Side-Chain Choices in a Minibinder for the Immunity Protein CdiI

A binder that covers an exposed protein surface must bury hydrophobic groups while replacing the hydrogen bonds that nearby polar groups make with water. This site on CdiI, a ribonuclease toxin immunity protein from Pseudomonadota, poses both problems, since its aromatic rings lie among amides, carboxylates and accessible backbone. All structures and binding outcomes described here are computational predictions, and none has been measured.

Target: MDFPIVLEENLFPMQAFFNAMPARSLISVLTAFCGGVGAGFNDAVCEFPDELNEGETQFEGVRFYIFDEELTVASSEFFDVLSKVCFIYIERYPDMSEEVGDLLEKLAVRLRERDSSHPH

Starting 90-residue binder: GGRVFERNTITIPASEAQVREWIEGDRLHELVALMKAAFPDRPERVSATVELPSGQPARFLAISDEDGDRVAVYYKESPDLPAKVKIIRL

Co-folded model of the target and the binder:
């Protein structure tokens, strides 16, 4: 387990996703997030509203599944947890610090722009 | 950009008594060994769906590191309660 973060019990679907994600996937997952595209590791799934098909119920923030348990979190809470995961990665791979930082900033801009389009 | 997606899941038929023995009888390591044996190339993250005769959900995700295994278990403890996820360390 490369990212052994611990969250409150009600946030377990988000914890499970990051616990299941291997370090080798972090850069590709961050890149996908910057394009509004989620990821999945076995039964742990992260999903963005940008991925919804026509007719699907819209949601705000970021959605996580572990098995059939679903959690939707605010973008800010998602970003705070993701930042902690990225700091664990950078501690192990300090040479990647600039690339991770650039991806996090790009993602932060995208999340702010998306939230501004849905101000309510 | 397509979704980043990895899975290595096996389907196992079993009785409810067998599932309770794995979870409550401290024999979950036996199930995890079966799951890893099905995916010898990537044993560090493996999952199983157990086919119960009732159709009730029983699902397992094992994640390994150098200190052991952590298993997320999704199982209905009682017919009156929804299934819940819990973590068991091996």
């Amino acid at each position: 387990m490369d990212f052994p973060i611990v969250l409150e019990e009600n946030l377990f679907p988000m914890q499970a996703f990051f616990n299941a994600m291997p370090a080798r996937s972090l850069i590709s997952v961050l890149t996908a997030f910057c394009g509004g595209v989620g990821a999945g590791f076995n039964d742990a799934v992260c999903e963005f509203p940008d991925e919804l098909n026509e007719g699907e119920t819209q949601f705000e923030g970021v959605r996580f599944y572990i098995f059939d348990e679903e959690l939707t979190v605010a973008s800010s809470e998602f970003f705070d947890v993701l930042s902690k995961v990225c700091f664990i990665y950078i501690e192990r791979y300090p040479d990647m610090s600039e690339e991770v930082g650039d991806l996090l900033e790009k993602l932060a801009v995208r999340l702010r722009e998306r939230d501004s389009s849905h101000p309510h | 950009g397509g979704r980043v997606f990895e899975r290595n899941t096996i389907t196992i038929p079993a009785s409810e008594a067998q599932v309770r023995e794995w979870i409550e009888g401290d024999r979950l390591h036996e199930l995890v060994a079966l799951m890893k044996a099905a995916f010898p190339d990537r044993p560090e993250r493996v999952s199983a769906t157990v086919e119960l005769p009732s159709g009730q959900p029983a699902r397992f995700l094992a994640i390994s590191d150098e200190d052991g295994d952590r298993v997320a278990v999704y199982y209905k403890e009682s017919p009156d309660l929804p299934a819940k996820v819990k973590i068991i360390r091996l």

Mutations are in the binder. Each mutant is compared with the baseline, the best design so far.

1. Phe5Leu alters a loop residue resting on target Gly40, and Lys84Glu reverses a strand charge with no steady target partner. Predicted affinity falls, and the mutant has no reliable docking position. Leucine may cover the backbone less well than a flat ring, but the two mutations cannot be separated.

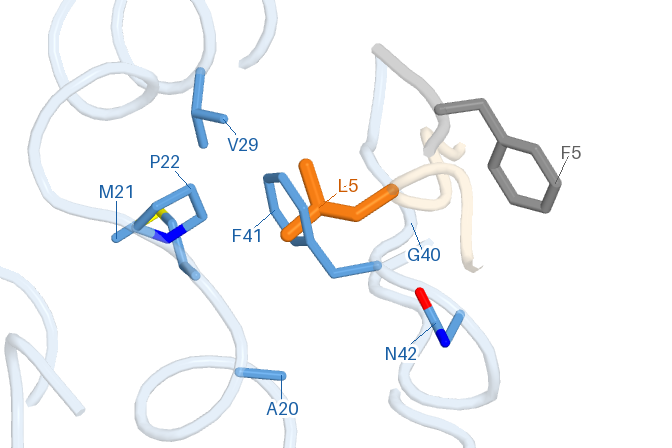
Phe5Leu near target Val29, Gly40 and Phe41, with the old side chain gray, the new one orange and target residues blue. Here and below, any dashes link polar atoms that lie close in one sampled model; the text counts only contacts that most of the models share.

2. Glu6Leu replaces a loop residue that pairs with target Arg24 and bonds to the backbone of Gly40 and Asn42. Leu61Val shortens a strand residue lying against target Asn42 and Phe67. Predicted binding is weaker, with no trustworthy pose. Loss of the charge, of hydrophobic reach, or of both may be responsible.

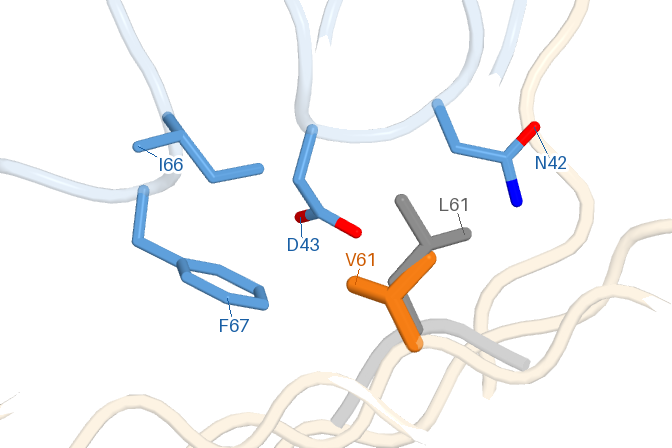
Leu61Val beside target Asn42, Asp43, Ile66 and Phe67.

3. Ser47Thr adds a methyl group to a strand residue hydrogen-bonded to target Asn42 and Asp43. Tyr74Phe removes the hydroxyl from a ring contacting target Phe67, Asp68 and Glu69. Predicted affinity rises sharply, and this mutant becomes the baseline. The binder shifts: Thr47 keeps both bonds and also packs against Asp43, while Phe74 meets target Phe12, Ala16, Asn19 and Phe67. This comparison alone cannot apportion the gain.

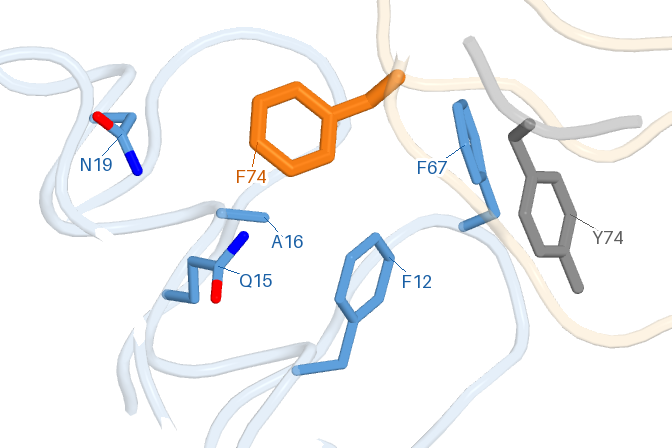
Tyr74Phe among target Phe12, Gln15, Ala16, Asn19 and Phe67.

4. Arg3Tyr changes a loop residue that grazes target Gly38 and its neighbors, while Glu6Asn removes the charge paired with target Arg24. The combination is predicted to be damaging. Tyr3 makes backbone bonds to target Gly38 and Gly40, but Asn6 retains only faint contact with Asn42. The lost interactions at position 6 plausibly outweigh the new bonds.

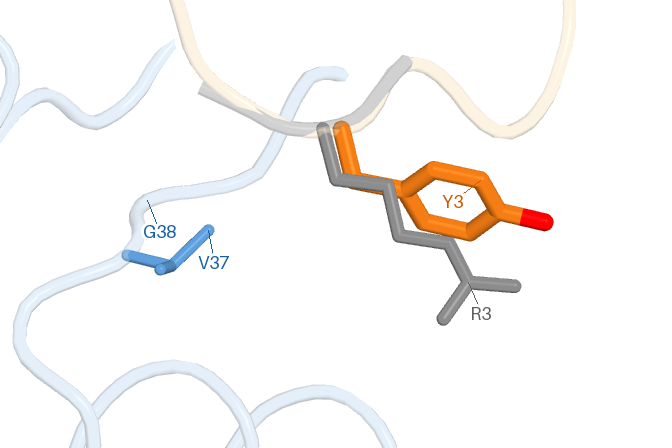
Arg3Tyr beside target Val37 and Gly38.

5. Phe74Tyr restores the hydroxyl to the strand ring seated against target Phe12, Ala16, Asn19 and Phe67. Predicted binding is stronger, and the mutation is kept. Tyr74 packs on target Phe12, Ala16, Ile66 and Phe67 and hydrogen-bonds to Gln15 and Asn19, apparently suiting a hydrophobic patch with a polar rim. The baseline now differs from the start only by Ser47Thr, which isolates that mutation as the source of the earlier gain. Threonine's methyl group probably adds packing and favors the strand conformation.

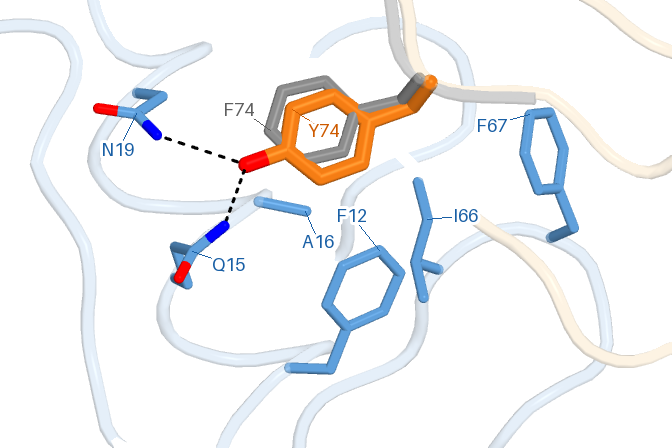
Phe74Tyr with target Phe12, Gln15, Ala16, Asn19, Ile66 and Phe67.

6. Arg59Leu replaces a strand residue that forms a salt bridge with target Asp43 and lies against Phe67. Predicted affinity falls steeply, and the binder cannot be placed with confidence. Arginine seems to serve twice here, packing on the ring and pairing with the carboxylate, whereas leucine could only pack.

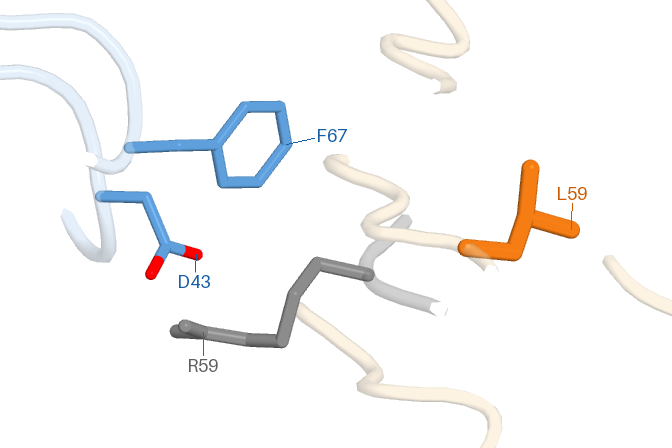
Arg59Leu beside target Asp43 and Phe67.

7. Phe60Ile alters a strand residue that only brushes target Phe67. Predicted binding is much weaker. Ile60 has no persistent target contact, and its neighbors suffer: Arg59 loses target Asp43, and Leu61 leaves Phe67. The original ring may support the strand that presents them.

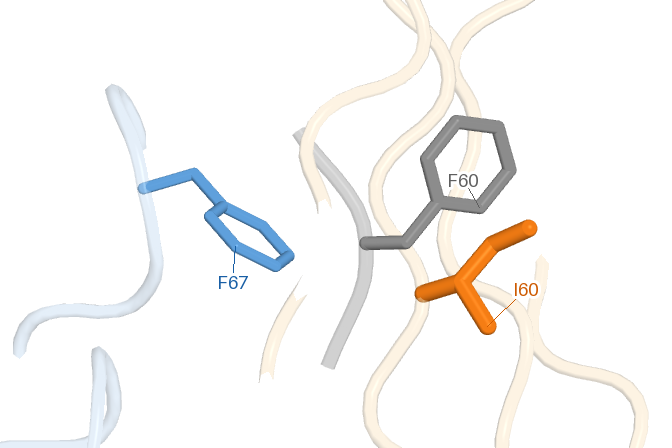
Phe60Ile near target Phe67.

8. Ala72Ile enlarges a strand residue in marginal contact with target Pro4. Ala83Asn changes a loop residue that packs on target Phe12 and Phe67 and bonds through its backbone to Glu69. Together they are predicted to be severely damaging. The binder moves and Ile72 reaches the patch around target Phe12, but Asn83 disengages and the Arg59 salt bridge breaks. The added bulk may displace better interactions than it creates.

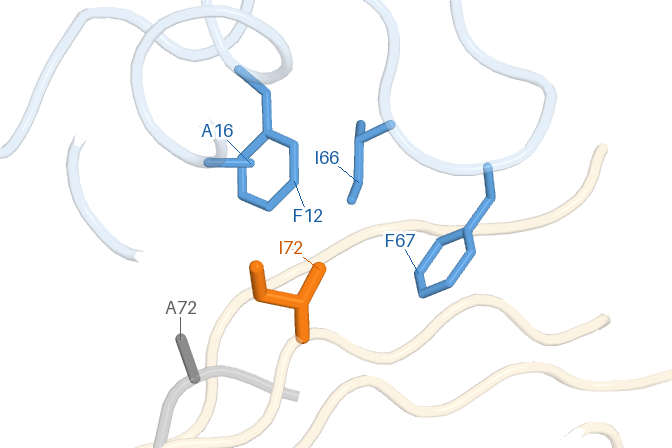
Ala72Ile among target Phe12, Ala16, Ile66 and Phe67.

9. Arg70Met replaces a strand residue hydrogen-bonded to the backbone of target Phe3, and Tyr75Ile replaces one at the fringe of target Phe67. A large fall in predicted affinity follows. In the shifted complex Met70 lies on target Met1 and Asn19, Ile75 has no steady partner, and Tyr74 loses its bond to target Gln15. Methionine's inability to donate a side-chain hydrogen bond may contribute.

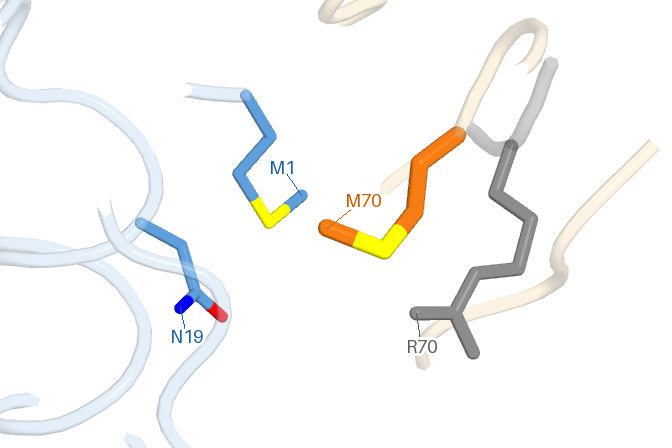
Arg70Met beside target Met1 and Asn19.

10. Asn8Leu changes a loop residue whose backbone bonds to target Asn42. Tyr74Arg replaces the ring on the target's Phe12 and Phe67 patch. Predicted binding is far weaker, and no credible arrangement emerges. A flexible, charged side chain probably suits this hydrophobic surface poorly, although Leu8 may share the cost.

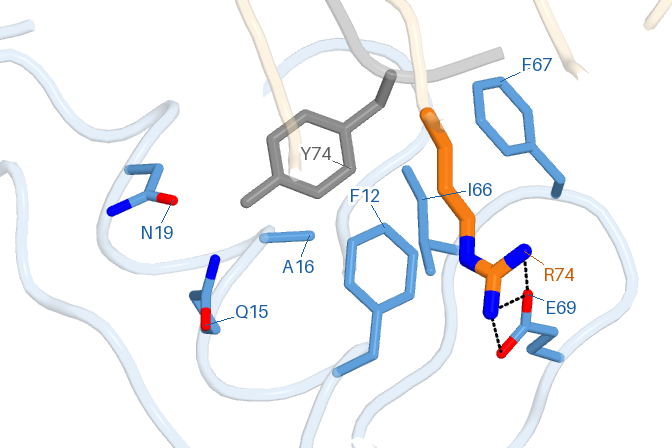
Tyr74Arg near target Phe12, Gln15, Asn19 and Phe67.

11. Val4Asn makes a loop residue polar where it lightly touches target Gly40. The mutation is predicted to be very damaging. Asn4 finds no lasting partner, the binder shifts, and both Leu61 and Tyr74 lose contacts. Valine's own slight contact does not explain so large an effect.

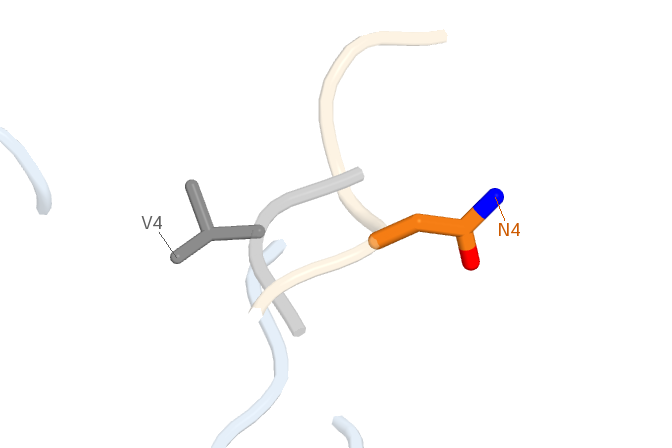
Val4Asn, with no target residue close enough to be drawn.

12. Arg7Phe changes a loop residue that skims target Asn42, and Arg70Lys exchanges the donor to the backbone of target Phe3. The pair is predicted to be tolerated, leaving binding about the same, and the baseline stays. Phe7 packs on target Asn42 and Asp43, while Lys70 preserves the hydrogen bond and touches Pro4. Unlike methionine, lysine appears able to stand in for arginine.

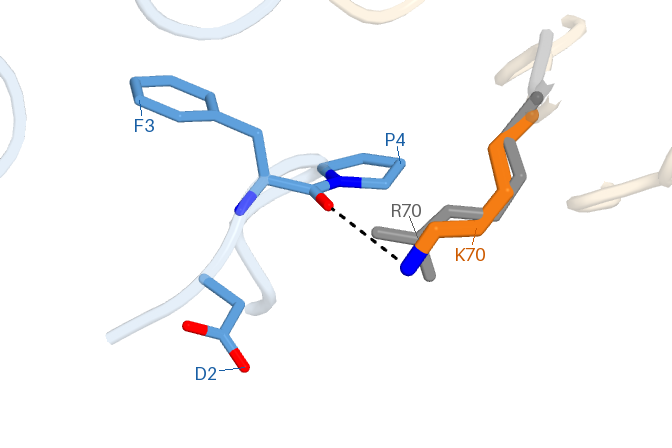
Arg70Lys beside target Asp2, Phe3 and Pro4.

13. Thr47Tyr enlarges the residue bonded to target Asn42 and Asp43, and Pro82Lys alters a loop residue just within reach of target Glu69. Predicted affinity falls markedly. Lys82 packs on Glu69, but Tyr47 gives up both bonds and reaches the backbone of target Ala20, which Arg45 releases. Tyrosine likely holds its hydroxyl too far out to do the work of serine or threonine.

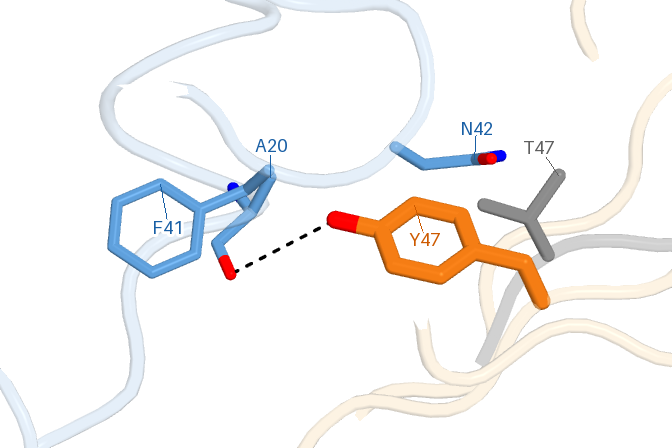
Thr47Tyr beside target Ala20, Phe41 and Asn42.

14. Arg7Asp reverses a loop charge at the edge of target Asn42, and Leu81Met changes a loop residue grazing target Glu69. The pair is predicted to be advantageous, and both mutations enter the baseline. Neither new residue makes more than slight contact. However, Arg3 gains a backbone bond to target Gly38 and Phe5 settles against target Ser25 and Ser28, although Glu66 loses a salt bridge to target Arg92. The benefit may be indirect, through better seating of the N-terminal loop.

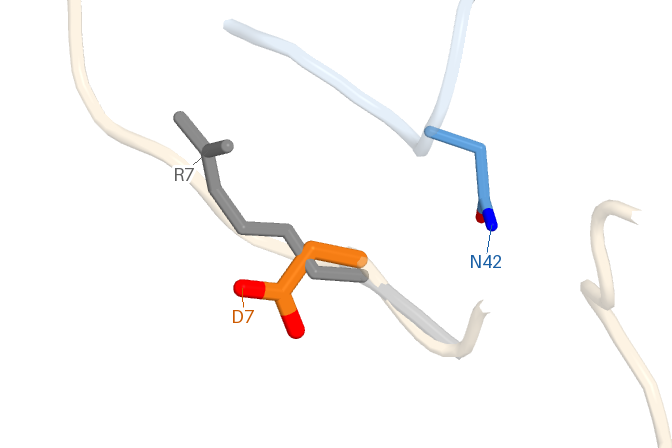
Arg7Asp near target Asn42.

15. Arg45Ala truncates a strand residue that bonds to the backbone of target Ala20 and packs on Ala20 and Pro22. Lys84Glu reverses a charge in faint contact with target Phe12. Predicted binding is much weaker, with no dependable pose. Alanine cannot replace arginine's reach or side-chain bond, but Lys84Glu also appeared in the poorly docked first mutant and may contribute.

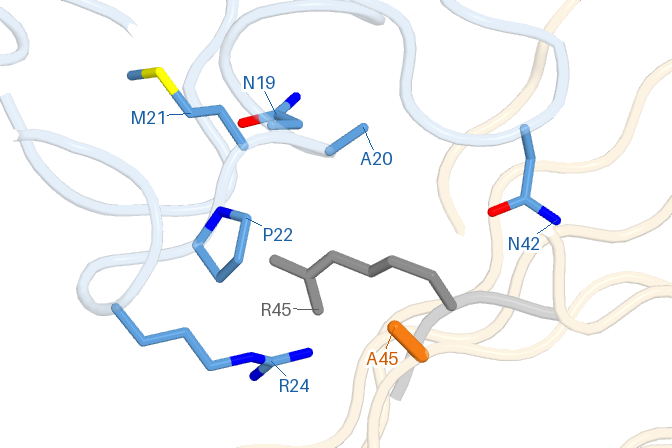
Arg45Ala near target Ala20, Pro22, Arg24 and Asn42.

16. Phe60Trp enlarges the ring that brushes target Phe67, and Tyr74Trp enlarges the one bonded to target Gln15 and Asn19. Predicted affinity drops heavily, and the docking becomes uncertain. Tryptophan lacks tyrosine's hydroxyl and may be too bulky at either position.

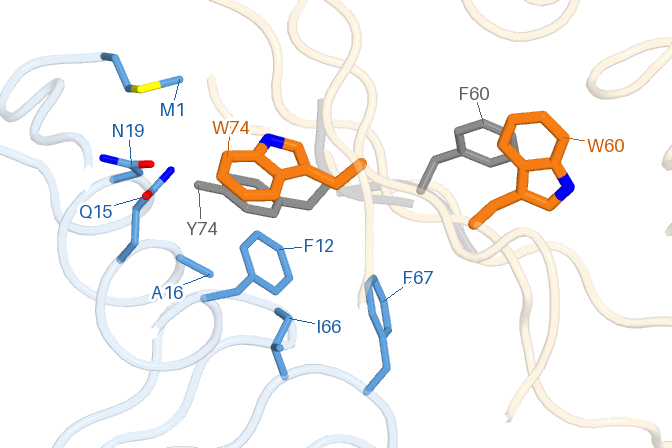
Tyr74Trp and Phe60Trp with target Phe12, Gln15, Asn19 and Phe67.

17. Glu66Leu replaces a loop residue that packs on target Tyr89 and bonds to Tyr93 and the Ala23 backbone. Lys76Ala truncates a strand residue that touches target Phe67 and forms salt bridges with Asp68 and Glu69. The mutant is predicted to bind far more weakly. Leu66 only grazes target Asp2, Ala76 keeps just the Phe67 contact, and binder Asp67 loses target Arg92. Removing polar anchors from two parts of the interface is the likely cause.

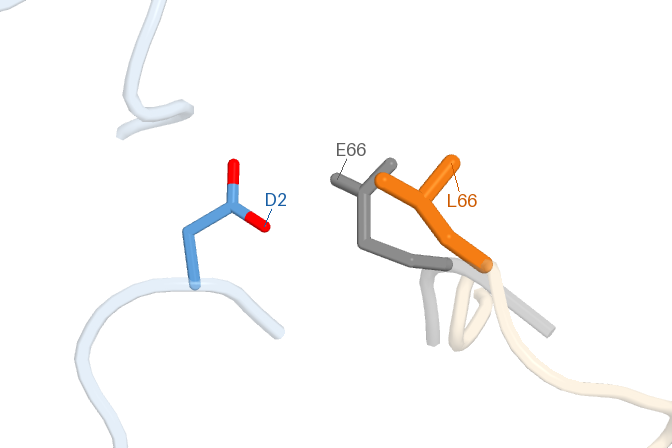
Glu66Leu near target Asp2.

The best design is mutant 14, which carries Arg7Asp, Ser47Thr and Leu81Met and is predicted to bind far more strongly than the starting binder.

Final sequence: GGRVFEDNTITIPASEAQVREWIEGDRLHELVALMKAAFPDRPERVTATVELPSGQPARFLAISDEDGDRVAVYYKESPDMPAKVKIIRL

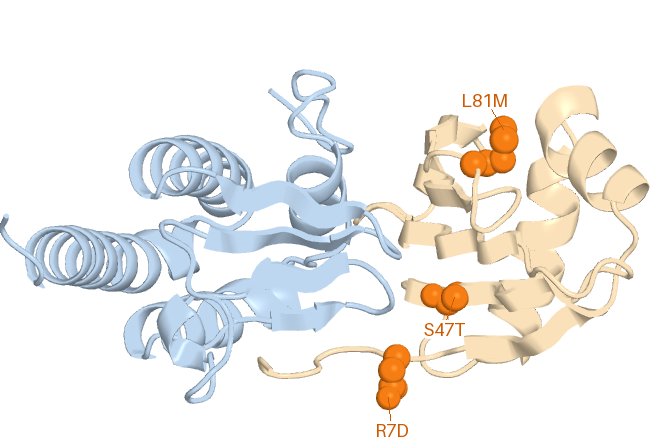
The final complex, with the target pale blue, the binder pale orange and side chains that differ from the start as orange spheres.

The predictions favor a binder that covers the target's Phe12 and Phe67 patch with Tyr74, supported by Leu61, Ala83 and Val85, while the tyrosine hydroxyl engages the polar rim. They favor a small hydroxyl residue at position 47, preferably threonine, facing target Asn42 and Asp43. Long basic side chains suit binder positions 59 and 76 opposite target carboxylates, and positions 45 and 70 opposite target backbone. Binder Glu44, Glu66 and Asp67 answer target Arg24, Tyr93 and Arg92, respectively, while the N-terminal loop pairs with target backbone from Gly38 to Asn42 and packs through Phe5.

The predictions discourage replacing polar anchors with hydrophobic groups or adding bulk at positions 47, 72 and 74, although much of this evidence comes from paired mutations. They also favor keeping Val4 and Phe60, where single mutations are costly despite little direct contact with the target.